# Mutations in a minibinder against a YbjN domain-containing protein

The target was a YbjN domain-containing protein from a Hyphomonadaceae bacterium.

Target sequence: MKWSQIVGLAFLSSVFFCQAANAANAKATDPNSFVAALQAKGYVANIDSDAQADPMIITASGGLTVSIIFNGCERRSNCTYVKFVVSLKCDGVETECKAAIGNWQKEENFAGAVYLEEHKSLAMYHYMVTGVEGVSPDAVIGTIEYLMSDLRALESNIIALKPRR

Starting binder: SKMTPEEKREQLEAILANSNGDLEDFAEDFRVKLQVYLGSKAVEVFDELYEEHKEEYENASEEELLKQFEELFEYLEEKIQ

Computed backbone of the complex, before any changes:
């Protein structure tokens, strides 16, 4: 290939690919669009490859795993909405976790919270419908940021409820 | 995944402020943070290290305490994950 052709392709490639990170909306019908949106914003993103389950994306924020669980699916595909989930471990502080969740559920918050007895953990969650048009990468990241802000608030409530010796 | 150093420092500063200079209150609040982020194994390791270094912590400045606990948090993240 001649140098003149390489120069032309490289210029086009460099400009186009450098800007493509902001091009695509995330759609529940296409889990890879969520991976692309997360990666474009500097997040790790992996799809759970278990063919026996609905799609799930694993990402991370604030030292915790954040799961994006696909819902409203037709035979484990063509999903219509997602649930963002982050968890805290509650073994050793189960009473405090349950009390903090009870208080949390009495207020209007961005994220819901539930206690999971079988895992001795809590989960915070937020649902998102993407529609035909999907949602921007900024909306995906903003949802994670609000979820993590609420997690920090719930954690602070747990700490405050723990009796000091 | 790990907290950034800045996130760790910010959270430790908040815990220290709420402890009003009481080392045991600081350690109790830190223990809860370890519990909910890393689980009971991290707390067990912390309890051993805390008892081993308690006299050092009692004599540490606030800055040295924050630096040592930030390093300890990072160590526990690596060990447990």
């Amino acid at each position: 290939m001649k140098w003149s052709q390489i120069v032309g392709l490289a210029f086009l490639s460099s400009v186009f690919f450098c800007q493509a990170a902001n091009a695509a909306n995330a759609k529940a019908t296409d889990p890879n669009s969520f991976v692309a949106a997360l990666q474009a914003k500097g997040y790790v993103a992996n799809i759970d490859s278990d063919a026996q389950a609905d799609p799930m994306i694993i990402t991370a924020s604030g030292g915790l795993t954040v799961s994006i669980i696909f819902n409203g699916c037709e035979r484990r595909s063509n999903c219509t909405y997602v649930k963002f989930v982050v968890s805290l471990k509650c073994d050793g502080v189960e009473t405090e976790c349950k009390a903090a969740i009870g208080n949390w559920q009495k207020e209007e918050n961005f994220a819901g919270a539930v206690y999971l007895e079988e895992h001795k953990s809590l989960a915070m969650y937020h649902y998102m419908v993407t529609g035909v048009e999907g949602v921007s990468p900024d909306a995906v990241i903003g949802t994670i940021e609000y979820l993590m802000s609420d997690l920090r608030a719930l954690e602070s409530n747990i700490i405050a409820l723990k009796p000091r010796r | 995944s790990k907290m950034t150093p800045e996130e760790k420092r910010e959270q430790l500063e908040a815990i220290l402020a709420n402890s009003n200079g009481d080392l045991e209150d600081f350690a109790e609040d830190f223990r809860v943070k370890l519990q909910v982020y890393l689980g009971s194994k991290a707390v067990e390791v912390f309890d051993e290290l805390y008892e081993e270094h308690k006299e050092e912590y009692e004599n540490a400045s606030e800055e040295e305490l924050l630096k040592q606990f930030e390093e300890l948090f990072e160590y526990l993240e690596e060990k447990i994950q």

All structures and effects described here came from computational prediction, and none was measured.

## Design 1: K33->R

K33, on the binder's second helix, formed a salt bridge with target E155. Swapping in arginine left a far weaker predicted binder. The variant could not be placed reliably on the target. Since the charge was conserved, the bulkier guanidinium group may have fitted poorly. The starting binder remained the baseline.

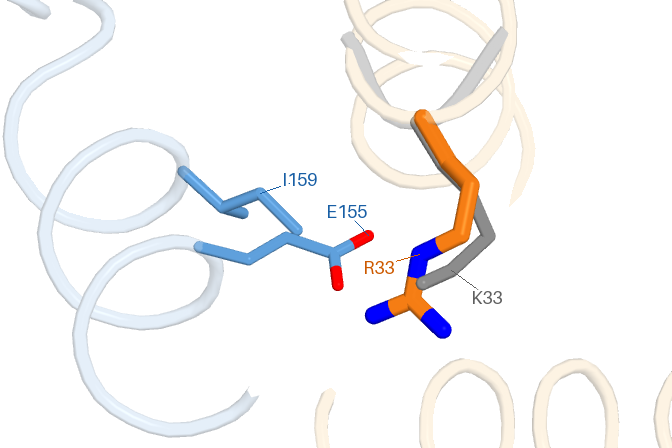
K33->R beside target E155 and I159, with the old side chain gray, the new one orange and target residues blue. Here and below, any dashes link polar atoms that lie close in one sampled model; only those that persist from model to model count as bonds in the text.

## Design 2: Q11->Y

Tyrosine replaced Q11, a first-helix residue that grazed target R152 and E155. Predicted affinity fell steeply. No dependable binding geometry emerged, so crowding by the aromatic ring was only a possible cause. Q11 was retained.

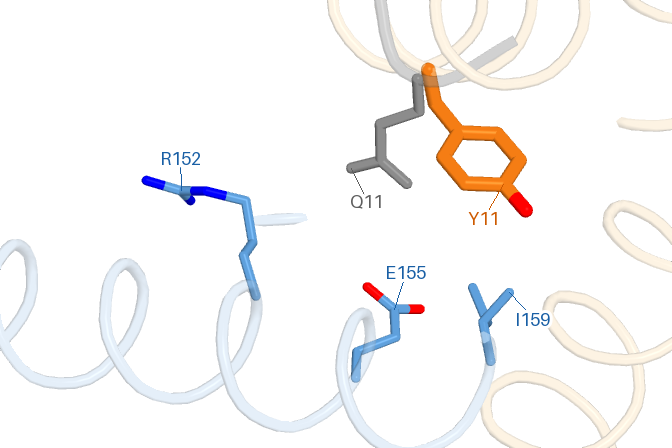
Q11->Y with target R152, E155 and I159.

## Design 3: E7->R

E7, also on the first helix, made marginal contact with target G62. With arginine there, the binder was predicted to underperform the baseline. R7 lay against target R152, and repulsion between the two positive groups probably outweighed a new hydrogen bond from the backbone of binder L38 to target K89. The mutation was dropped.

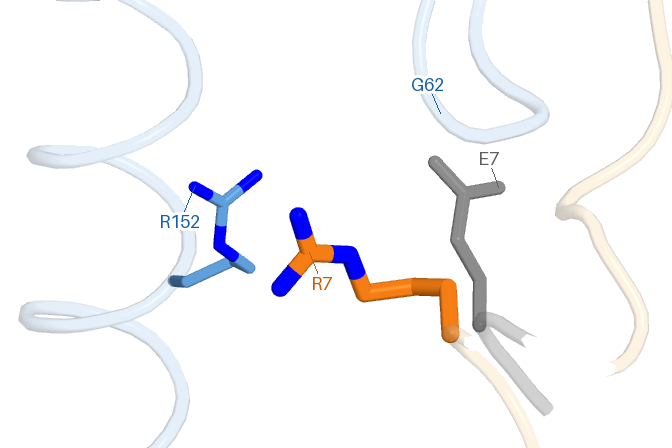
E7->R with target G62 and R152.

## Design 4: E28->D

E28, on the second helix, formed a salt bridge with target R165. Shortening it to aspartate helped predicted binding, and this design became the baseline. D28 rested against target R164 and hydrogen-bonded to the backbone of R165. The shorter, less flexible acid may have held this basic loop more precisely.

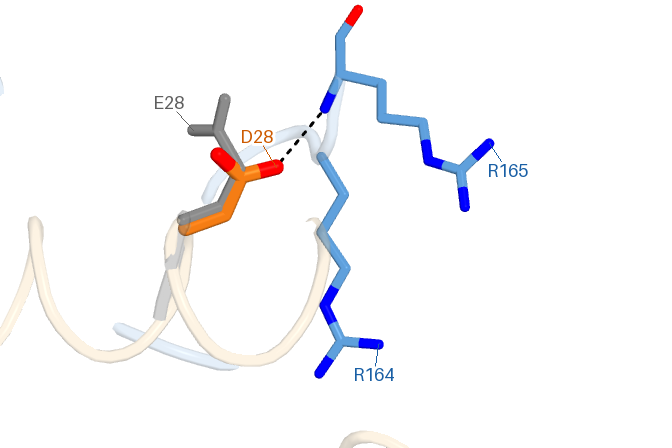
E28->D with target R164 and R165.

## Design 5: G39->K

G39, in the loop after the binder's second helix, only brushed target K89. Introducing lysine gave a much weaker binder in the prediction, with no trustworthy placement on the target. The turn may have needed glycine's backbone freedom, or the added charge may have repelled K89. Glycine stayed.

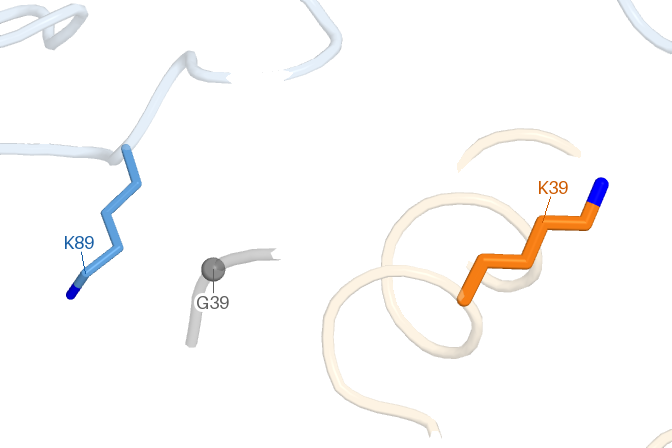
G39->K near target K89, with the variant overlaid on the earlier pose.

## Design 6: D25->N/Y37->W

Binder D25 formed a salt bridge with target R164, while binder Y37 touched target L64 and hydrogen-bonded to E155. With asparagine and tryptophan in their places, computed affinity dropped sharply, and neither was kept.

N25 still touched R164 but could not pair charges with it. W37 spread over target L64, L88, L151 and E155 without the hydrogen bond, and binder D28 lost its hold on the basic loop. The wider nonpolar contact and new contacts from binder S1, N18 and E24 apparently did not repay these losses, though neither mutation could be blamed alone.

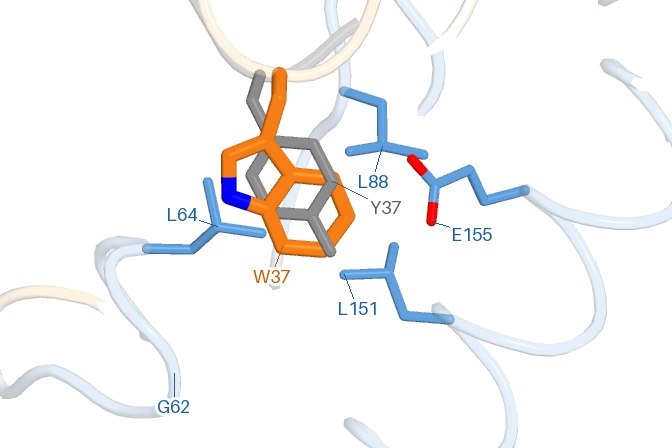
Y37->W with target G62, L64, L88, L151 and E155.

## Design 7: D28->P

Binder D28 engaged target R164 and the backbone of R165. With proline instead, the binder was expected to trail the baseline by a wide margin. It docked differently, with P28 against target G92. Proline removed the carboxylate and probably strained the helix, so D28 remained.

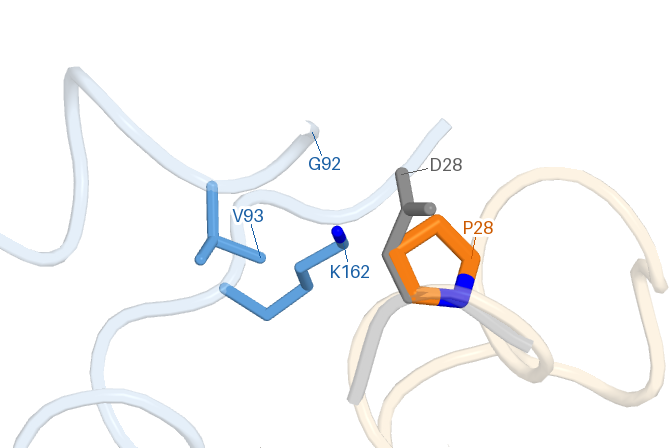
D28->P with target G92, V93 and K162, the old binder overlaid on the new pose.

## Design 8: V36->L

V36, late in the second helix, touched target L88 and E155 and shared a backbone hydrogen bond with K89. The change to leucine improved modelled binding and joined D28 in the baseline.

L36 preserved the backbone bond and the L88 contact while reaching target I158 in place of E155. Its extra length plausibly gave it a better hydrophobic fit. Elsewhere, the backbone of binder N18 bonded to target R164, and binder Q35 and Y37 settled against target D91 and L88, respectively.

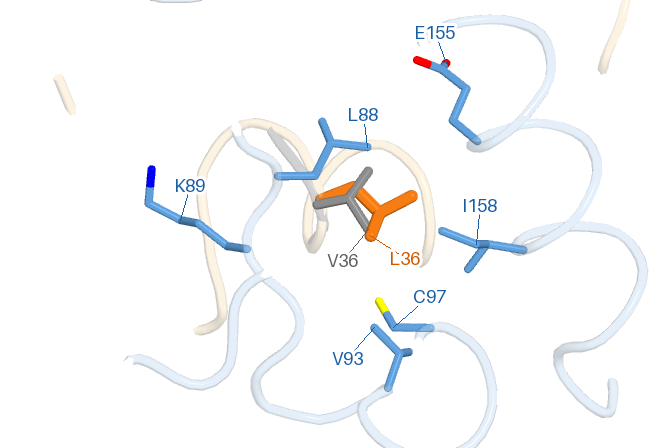
V36->L with target L88, K89, V93, C97, E155 and I158.

## Design 9: L38->Y

Binder L38 scarcely reached target K89. Substituting tyrosine left a binder of about equal predicted strength. Y38 was just as peripheral, which probably explained the tolerance, and the baseline kept leucine.

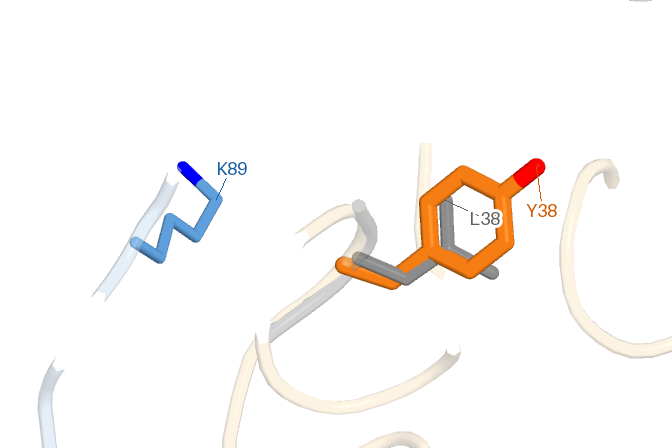
L38->Y with target K89.

## Design 10: L36->A/L38->Q

Binder L36 lay against target L88 and I158, and binder L38 skirted target K89. When they became alanine and glutamine, predicted affinity fell heavily, and the pair was discarded.

A36 kept only the L88 contact, losing I158 and the backbone bond to K89, while Q38 found no stable partner. Contacts along the target's basic loop also shifted, and binder D25 lost its salt bridge. The lost bulk at position 36 was a likely cause, although it was not tested separately.

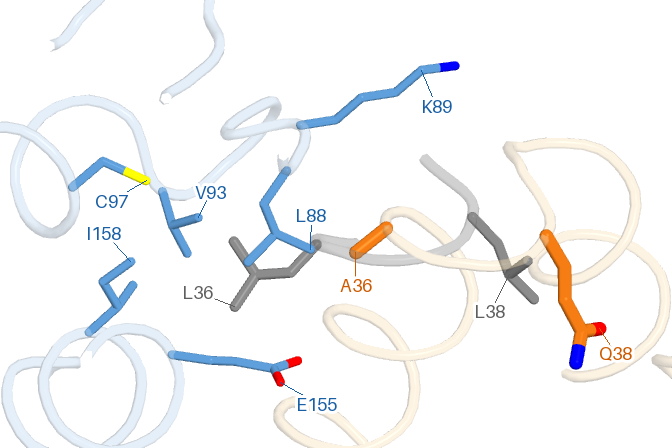
L36->A/L38->Q with target L88, K89, V93, C97, E155 and I158.

## Design 11: Q35->R/Y37->R

Binder Q35 hydrogen-bonded to the side chain and backbone of target D91 and touched V93. Binder Y37 lay against target L64 and L88 and hydrogen-bonded to E155. With both arginines included, the binder was predicted to outbind the baseline, which it replaced.

R35 kept the bond to the D91 backbone and leaned on target G92 and V93. R37 still touched L64, but now formed a salt bridge with E155 and a hydrogen bond to the backbone of target G62. Binder K33 drew against target E155 and I159, while binder S40 lost its bond to D91. Arginine's nonpolar stem and charged tip seemed suited to this mixed surface, but the gain belonged to the pair.

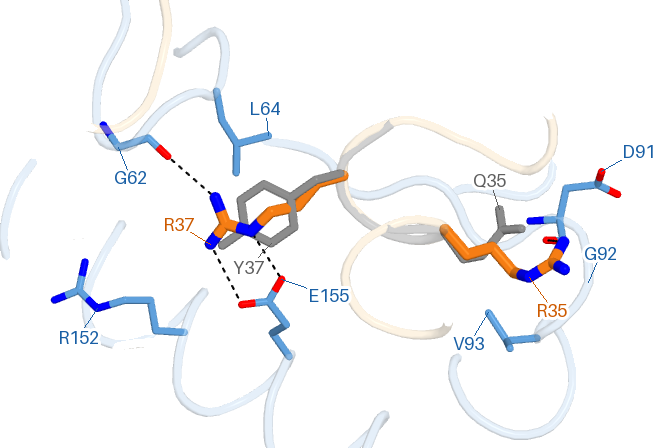
Q35->R/Y37->R with target G62, L64, D91, G92, V93, R152 and E155.

## Design 12: R35->I

Isoleucine replaced binder R35, which had contacted target D91, G92 and V93. Computed affinity held roughly steady, and R35 stayed. I35 touched only V93, suggesting that neither the charge nor the hydrogen bond was essential here. This hinted, without proof, that R37 mattered more in the preceding gain.

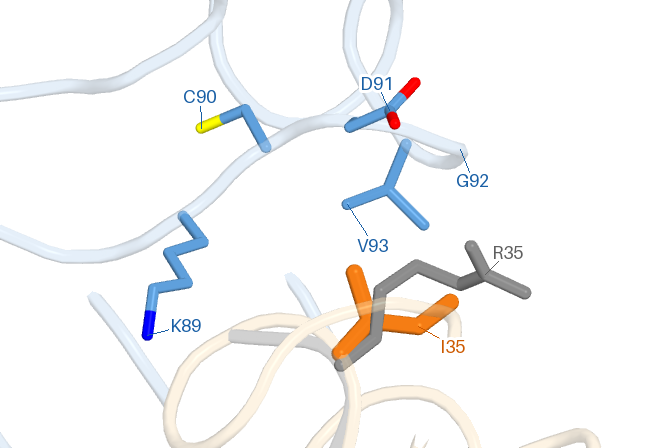
R35->I with target K89, C90, D91, G92 and V93.

## Design 13: V32->T

V32, on the second helix, sat against target I159 and K162. Carrying threonine, the binder was expected to track the baseline closely. T32 preserved both contacts, probably through its similar branched shape. Binder D28 lost its contacts with the basic loop at no evident cost, so those contacts alone may not have explained its earlier benefit. Valine was retained.

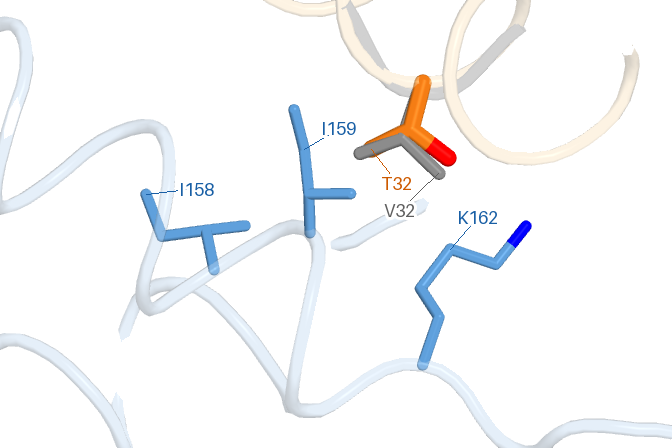
V32->T with target I158, I159 and K162.

## Design 14: K2->H/S19->E

K2, near the binder's amino terminus, grazed target G63, and S19 on the first helix grazed target R164. The change to histidine and glutamate hurt predicted binding badly and was not adopted. H2 had no lasting contact, and E19 remained marginal. Binder D28 and K33 lost their packing against target R164 and I159, respectively, but these small shifts did not explain so large a decline.

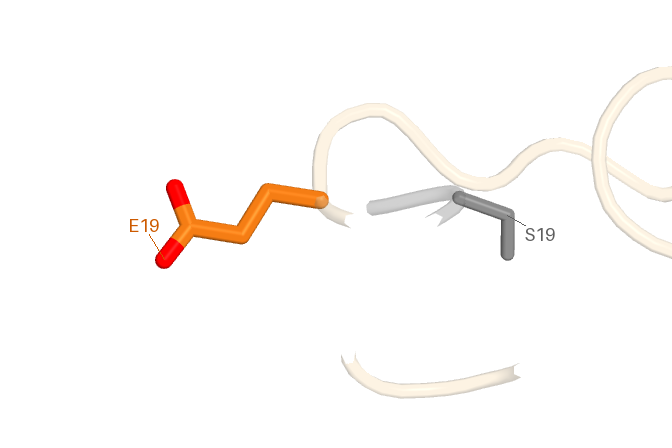
S19->E, with the old binder overlaid on the new pose and no target residue near enough to draw.

## Design 15: N18->M

N18, on the first helix, hydrogen-bonded through its backbone to target R164. Swapping in methionine left predicted binding about the same. The bond survived, as it did not involve the side chain, and M18 added contacts with target I159 and A160. These evidently contributed little, and N18 stayed.

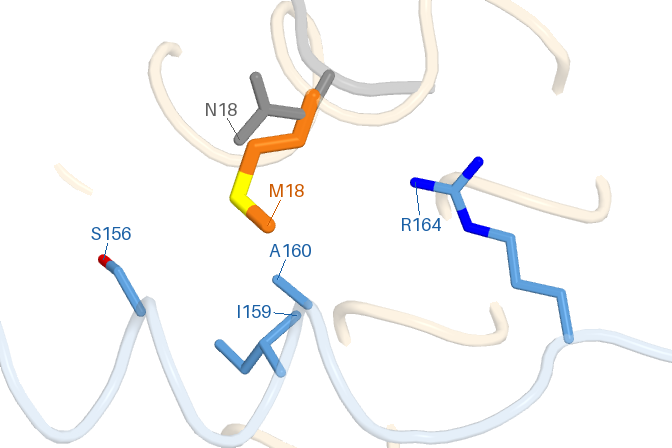
N18->M with target S156, I159, A160 and R164.

## Design 16: R31->E

R31, on the second helix, lay against target R165 despite their like charges. On reversal to glutamate, modelled affinity hardly moved. E31 made no persistent contact, and binder S40 regained its bond to target D91. Relief of repulsion may have been offset by lost packing, and the baseline stood.

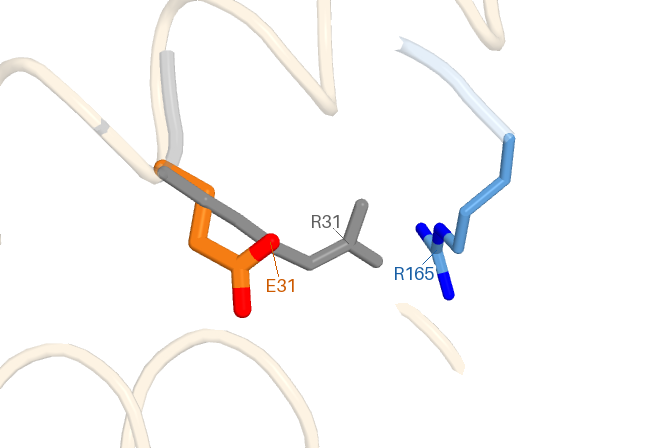
R31->E with target R165.

## The final binder: E28->D/Q35->R/V36->L/Y37->R

Design 11 was the best overall, with a confidently modelled interface and far better predicted binding than the start.

Final sequence: SKMTPEEKREQLEAILANSNGDLEDFADDFRVKLRLRLGSKAVEVFDELYEEHKEEYENASEEELLKQFEELFEYLEEKIQ

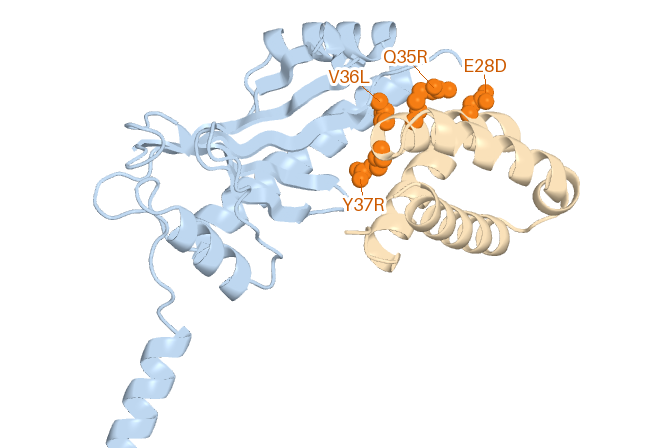
The final complex, with the target pale blue, the binder pale orange and side chains that differ from the start as orange spheres.

The predictions favored an interface carried by the binder's second helix. Aspartates at 25, 28 and 29 faced target R164 and R165, while binder K33 and R37 paired with target E155. Leucine at 36 reached target L88 and I158 and kept a backbone bond to K89. A small branched residue sufficed at 32, and positions 18, 31, 35 and 38 each tolerated a quite different side chain.

The predictions disfavored positive charge at binder position 7, tyrosine at 11, proline at 28, arginine at 33 and lysine in place of G39. They also rejected D25->N/Y37->W, L36->A/L38->Q and K2->H/S19->E as pairs. Overall, they favored complementary charges of suitable length around a well-fitted leucine, and extra contacts alone brought no reliable gain.